A binder at this site on the bacterial phosphohistidine phosphatase SixA faced a mixed chemical problem. Helices and a neighboring strand presented hydrophobic side chains, exposed backbone and charged groups close together, and burying any polar group costs it the water that surrounds it. The candidate was a nanobody. All structures and binding outcomes here were computed, with designs judged by their predicted interfaces rather than by experiment.

Target sequence: MRLLIIRHAIAVARETPGIPDTDRPLTEEGEAKFREAARGLARLVDSPDALLTSPWLRAAQTARIAGEAWGKIQPMETEVLAGGSFEEQAAVLDGYPESATVAVVGHEPYVSALLARLLGSKQEDRLTFKKGGAALVEVPGRLADGGQLLWFLPPKVLRKLGG

Starting nanobody: EVQLQESGGGLVQAGGSLRLSCAASGSLSRFRLYGWYRQAPGKQREVVAVILNDGTTYYVDSVKGRFTISRDNAKNTVYLQMNSLKPEDTAVYYCNVIPKTRPGRSEWGKGTLVTVSS

Computed backbone of the complex, before any changes:
Amino acid sequence: MRLLIIRHAIAVARETPGIPDTDRPLTEEGEAKFREAARGLARLVDSPDALLTSPWLRAAQTARIAGEAWGKIQPMETEVLAGGSFEEQAAVLDGYPESATVAVVGHEPYVSALLARLLGSKQEDRLTFKKGGAALVEVPGRLADGGQLLWFLPPKVLRKLGG
Amino acid sequence: EVQLQESGGGLVQAGGSLRLSCAASGSLSRFRLYGWYRQAPGKQREVVAVILNDGTTYYVDSVKGRFTISRDNAKNTVYLQMNSLKPEDTAVYYCNVIPKTRPGRSEWGKGTLVTVSS
């Protein structure tokens, strides 16, 4: 399968009064910037067979914007993208056929940890995603057997493609 | 199918310059995005610089102002001019291109080693 890993877009700050961490929404700027980045993603990757997201609001909102850019794909929420182990993530993702393209929206440090595990690198050497950034990985077998990086792009490059 | 061949790597003193070349076996017009990545020992590949068809560029913060990406469509070649080199720039440098078609296949070169000594 091809796995598109997306870090959620810019959200309100962690210390925003009266807002629990799981309920932090995207900022207006974060939404506007990610609409542009999502158009760029749609130019790089065909409409995925599935769009999965963390249920936390900032990820769910990011997934909704991405789904709109691909012609209204409905995101599916899964807790494994909100801090699940690699094994829990693999249990969900290994259920998709070899020919599938699957997009996932998650959080740091979990999206970087997932990418490092797929590429066979040490966790302390992992690449970090910027908010609204993405990586595409070719995974020919099971997630545990690893994959090959096709690209890893910051949101600024995705926005330039989208514009 | 396009093959990419990087060249221009080598050993250089800190503060020096190198120019990397990425020669494509076919027309660059087939691609929408051209990038240079690097991989330091024991680390993942990271994006260094990107150029789009319209000439728009991107640089990672650590190289901004020191590195310049460019392309020559007549020679089917992408360049990375690296100035004011630092020991932290030591890595294998890889060329990557993303085709215009969707879903895009990316193409990677074999890499060229850059070693910056203090």

Residues are numbered sequentially along each chain, not by an antibody scheme. A script chose the swaps, all in the binder, and each trial was built on and compared with the best design so far, called the reference.

## Trial 1: N53D

N53, in CDR2, had no steady contact with the target. The computed verdict on N53D was a large gain, and it became the reference. D53 only grazed target R43, though a negative charge may have suited that basic neighborhood. In the binder's framework, Q44 traded target S121 for T128, V47 reached target P154, and K43 lost its salt bridge to target D125. These shifts did not clearly explain so large a gain.

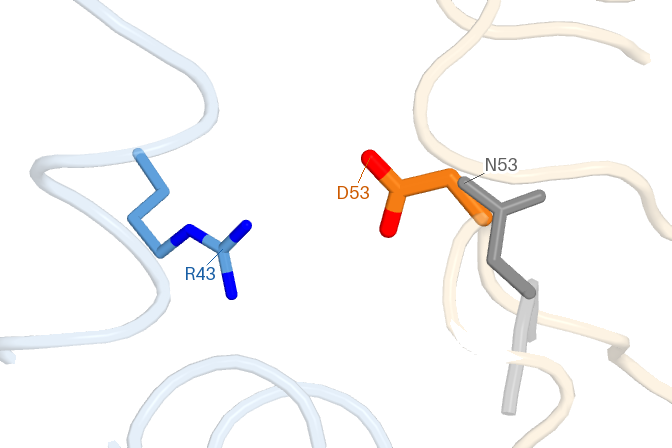
N53D near target R43, with the old side chain gray, the new one orange and target residues blue. Throughout, dashed lines are the polar contacts of just the one model drawn; the text counts only contacts that most of the models share.

## Trial 2: R105I

R105, in CDR3, formed a salt bridge with target E138. With R105I in place, the binder was predicted to bind more loosely, and the swap was dropped. I105 barely reached target L150, while binder R32 and L52 lost their packing on target R43 and K160. Isoleucine probably suited this charged spot poorly.

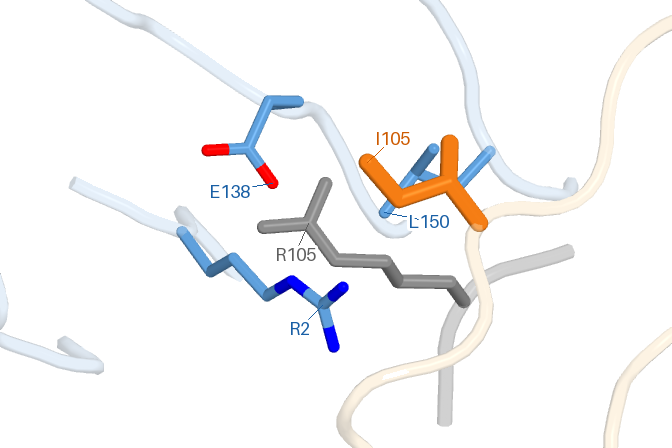
R105I with target R2, E138 and L150.

## Trial 3: N96K

N96, at the base of CDR3, hydrogen-bonded to the backbone of target L150. The N96K variant was a far weaker predicted binder than the reference and was discarded. It could not be placed reliably on the target. Lysine can donate hydrogen bonds, but was probably too long and too costly to bury here.

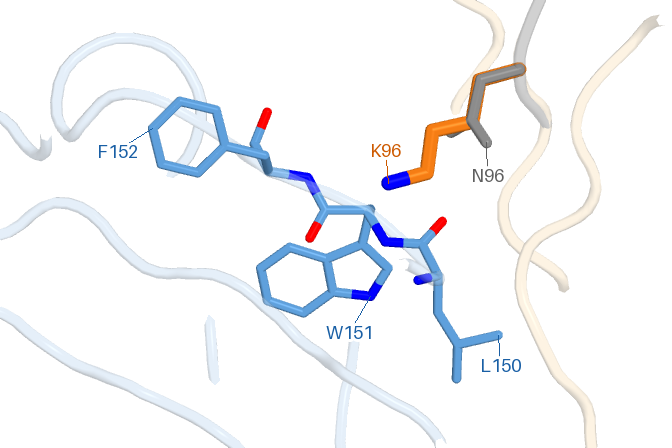
N96K, overlaid on the earlier design's pose, with target L150, W151 and F152.

## Trial 4: N96M

N96M replaced the same bonding amide with a flexible, nonpolar chain. It proved a heavy loser in predicted binding, so N96 stayed. M96 found no lasting contact, and binder W108 lost its hydrogen bond to the backbone of target L149. The loss at position 96 may have loosened the binder's hold along this strand.

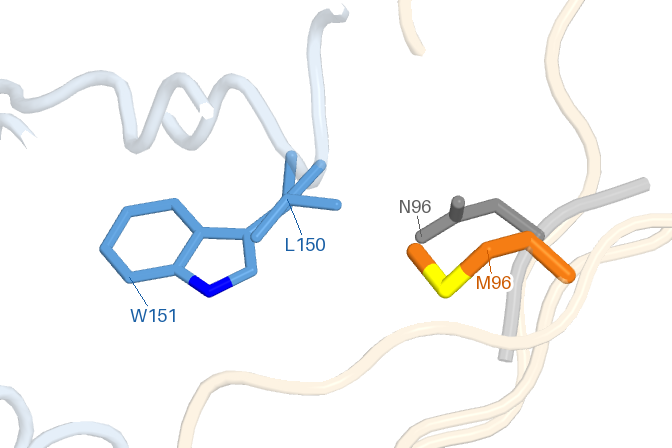
N96M with target L150 and W151.

## Trial 5: V50Y, G104T and S106D

V50, in CDR2, packed against target V157. In CDR3, G104 had no steady partner, while S106 lay against target L150 and hydrogen-bonded to its backbone. In the variant carrying V50Y, G104T and S106D, the modelled interaction was greatly weakened, and none was kept. No trustworthy arrangement emerged. Tyrosine may have crowded V157, or aspartate may have failed to replace serine's donor group, but the effects could not be separated.

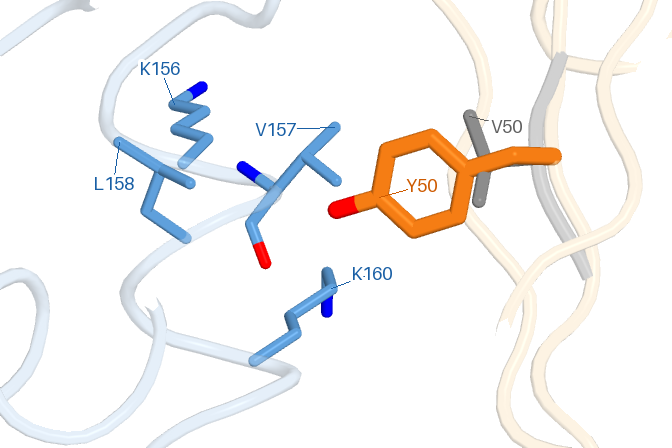
V50Y, overlaid on the earlier design's pose, with target K156, V157, L158 and K160.

## Trial 6: R32K, V50T and P103F

R32, in CDR1, packed against target R43 and L161 and bonded to the R43 backbone, despite the two arginines' like charge. V50 rested on target V157, and P103, in CDR3, on target R2. Edited by R32K, V50T and P103F, the binder was expected to bind much less strongly, and the set was rejected. Its position on the target was uncertain. A hydroxyl against V157 or a bulky ring beside R2 were possible causes, neither tested alone.

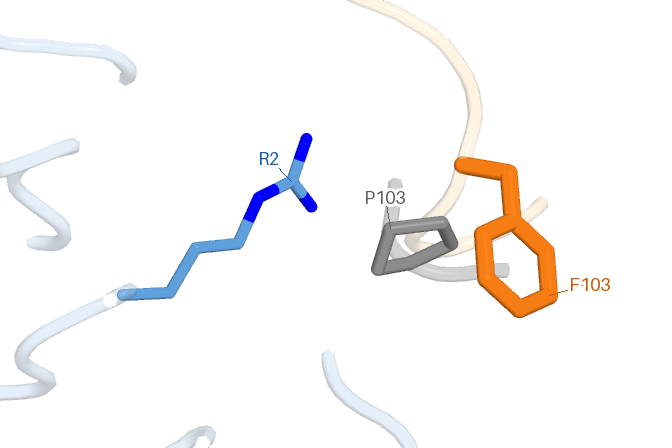
P103F with target R2.

## Trial 7: L52I

L52, in CDR2, packed against target K160 and L161. The computed verdict on L52I was a gain, and it joined N53D in the reference. I52 kept the same partners, while binder L33 and Q44 lost their packing on target L153 and T128. The contacts offered no clear explanation, although branching nearer the backbone may have steadied the binder's strand.

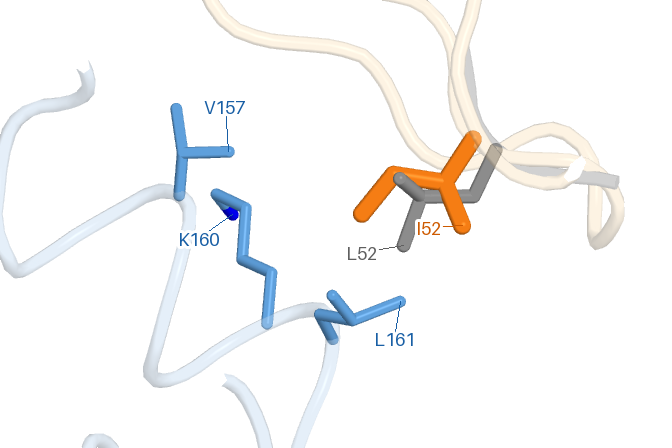
L52I with target V157, K160 and L161.

## Trial 8: N96I

N96 still held its hydrogen bond to the target L150 backbone. Once N96I was introduced, the binder was predicted to bind far more loosely, and the reference stood. I96 only brushed target L150 and W151. Binder L33 regained target L153, but binder I98 lost target L44. Even a side chain near asparagine's size apparently could not do without the amide.

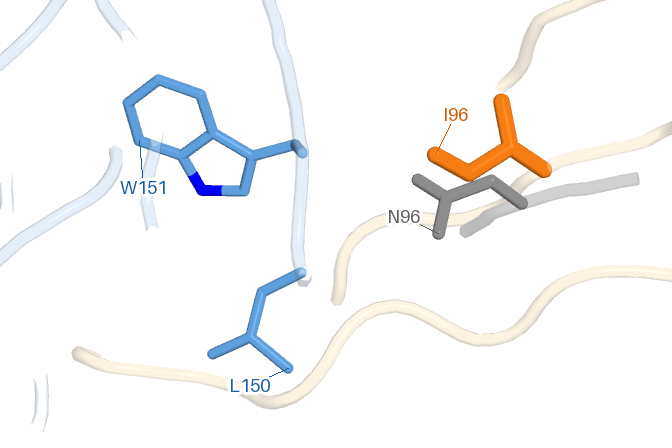
N96I with target L150 and W151.

## Trial 9: L33I, I52V and I98R

L33, in CDR1, lightly touched target L153 and V157, I52 packed against target K160 and L161, and I98, in CDR3, against target L44 and W151. The variant with L33I, I52V and I98R was a much weaker predicted binder and was set aside. It yielded no dependable model of the complex. Putting arginine on a hydrophobic patch was the likeliest cause, though the other swaps could have contributed.

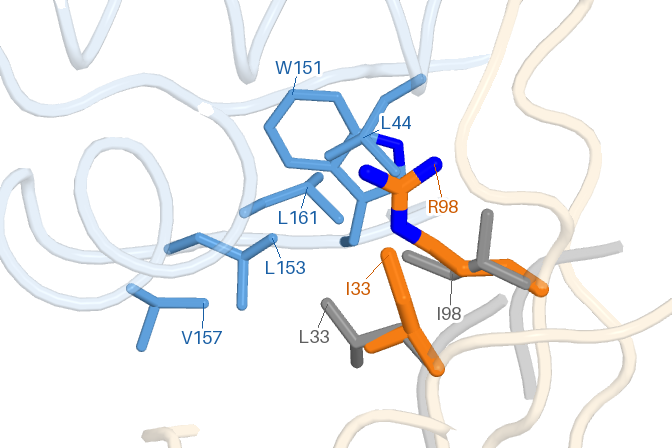
I98R and L33I, overlaid on the earlier design's pose, with target L44, W151, L153, V157 and L161.

## Trial 10: N96W

N96W put a large aromatic ring where asparagine bonded to the target L150 backbone. For predicted binding it was a severe loser, and was not retained. W96 packed against target L153 and binder L33 reached target L161, but the bond to L150 vanished, as did that from binder W108 to target L149. Added packing seemingly could not repay the loss of a short, well-placed polar group.

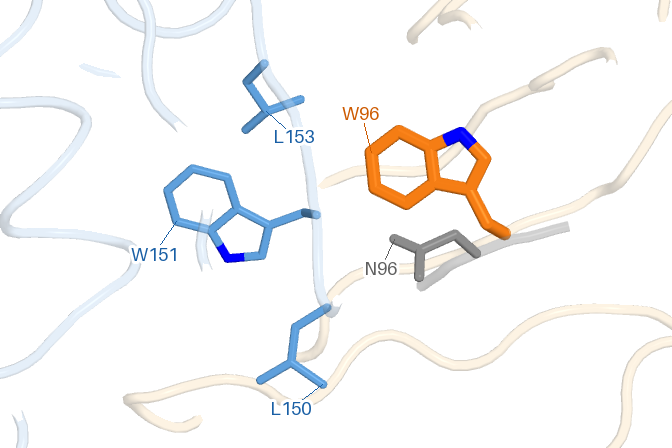
N96W with target L150, W151 and L153.

## Trial 11: L33D

L33 sat in glancing contact with target L153 and V157. In the L33D variant, the modelled interaction was sharply weakened, so leucine remained. The binder could not be positioned with confidence. Although leucine made little direct contact, a carboxylate among these hydrophobic residues would probably have lost water without gaining a partner.

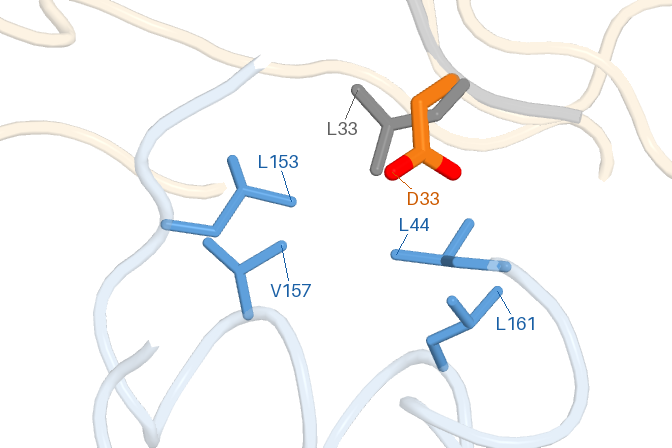
L33D, overlaid on the earlier design's pose, with target L44, L153, V157 and L161.

## Trial 12: S106A

S106 both packed against target L150 and bonded to its backbone. Edited by S106A, the binder was expected to bind less strongly, and serine was retained. A106 preserved the packing but lost the hydrogen bond. Because the swap removed only a hydroxyl, that bond was the likely source of the difference.

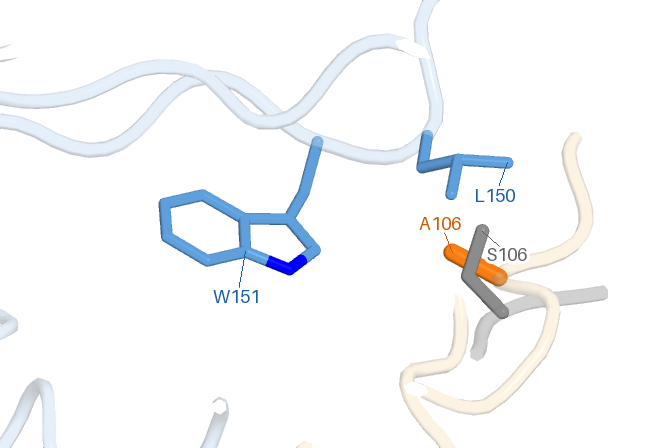
S106A with target L150 and W151.

## Trial 13: G104K, R105W and S106E

In this reference, G104 skimmed target L44 and L150, R105 skimmed target R2 and E138, and S106 kept its hold on L150. The computed verdict on G104K, R105W and S106E together was a large loss, and all were dropped. W105 packed against E138, but K104 scarcely reached R2, and E106 scarcely reached L150. Binder N96 and S106's replacement made no bond to the L150 backbone, and binder R102 lost its bond to target A42 and its packing on R43. The combined bulk may have displaced CDR3.

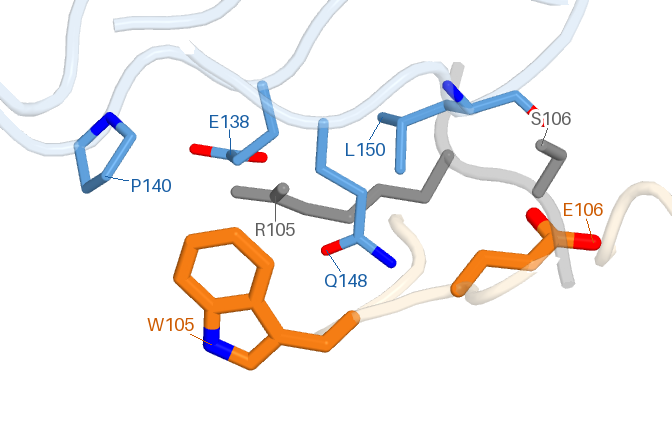
R105W and S106E, with the old binder overlaid on the new pose, near target E138, P140, Q148 and L150.

## Trial 14: L33V

L33V shortened the leucine that grazed target L153 and V157. With this swap, the binder was predicted to bind about as before, and the reference was unchanged. V33 packed against target L161. Set beside L33D, this suggested that nonpolar character mattered more here than exact size.

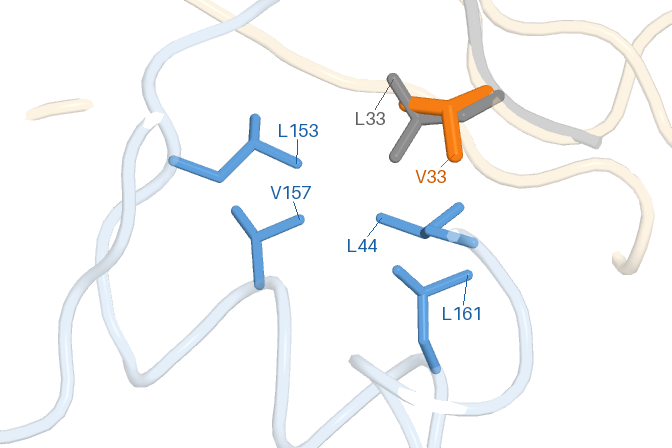
L33V with target L44, L153, V157 and L161.

## Trial 15: R32L, P103S and R105D

R32 packed against target L161 and the like-charged R43, P103 rested on target R2, and R105 made only slight contact with target R2 and E138. The variant with R32L, P103S and R105D was a stronger predicted binder and became the reference. L32 kept the packing without the repulsion, S103 formed a backbone hydrogen bond with R2, and D105 formed a salt bridge with it. Binder L33 also reached target L161, and binder Q44 and R102 bonded to the backbones of target L127 and D46, respectively. Removing positive charge near the target's arginines plausibly helped, but no swap could be credited alone.

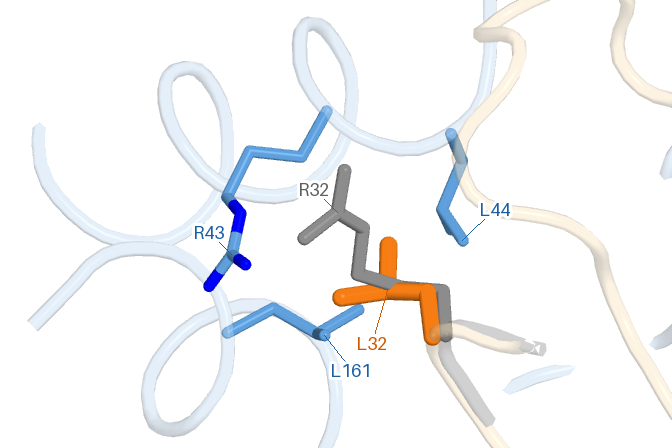
R32L with target R43, L44 and L161.

## Trial 16: D105H

D105 was paired with target R2 in a salt bridge. D105H was roughly neutral for predicted binding, so aspartate stayed. H105 hydrogen-bonded to R2 and packed against it, suggesting that a polar partner could serve without a negative charge.

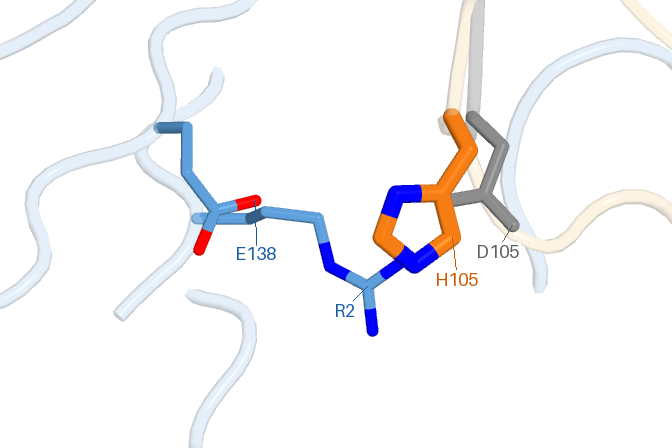
D105H with target R2 and E138.

## What the predictions favored

The best design came from trial 15. It carried R32L, L52I, N53D, P103S and R105D, had a confidently modelled interface, and was predicted to bind far better than the start.

Final nanobody: EVQLQESGGGLVQAGGSLRLSCAASGSLSRFLLYGWYRQAPGKQREVVAVIIDDGTTYYVDSVKGRFTISRDNAKNTVYLQMNSLKPEDTAVYYCNVIPKTRSGDSEWGKGTLVTVSS

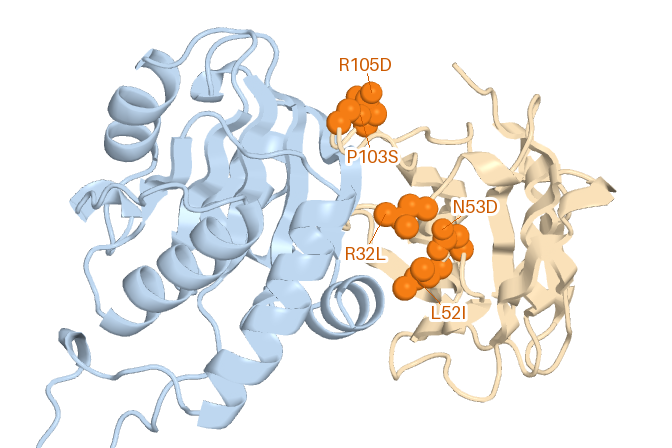
The final complex, with the target pale blue, the binder pale orange and side chains that differ from the start as orange spheres.

Along the target's strand, the predictions favored short polar side chains at binder N96 and S106, both bonded to the L150 backbone. Binder Y37 and W108, never varied, extended this pattern to target F152 and L149. On the hydrophobic surface, the favored design placed aliphatic residues: L32, L33 and I52 against target L161, V50 against V157, and I98 against L44 and W151, although the evidence at 32, 50 and 98 came only from combined swaps.

Around the rim, the predictions favored aspartate at binder position 53, near target R43, and aspartate or histidine at 105, facing target R2, while the untested binder R102 paired with target D46. They disfavored replacing N96 with longer or hydrophobic residues, removing the S106 hydroxyl, and putting an acid at 33 or isoleucine at 105. Less certainly, they argued against charge at 98 and bulk across 104 to 106.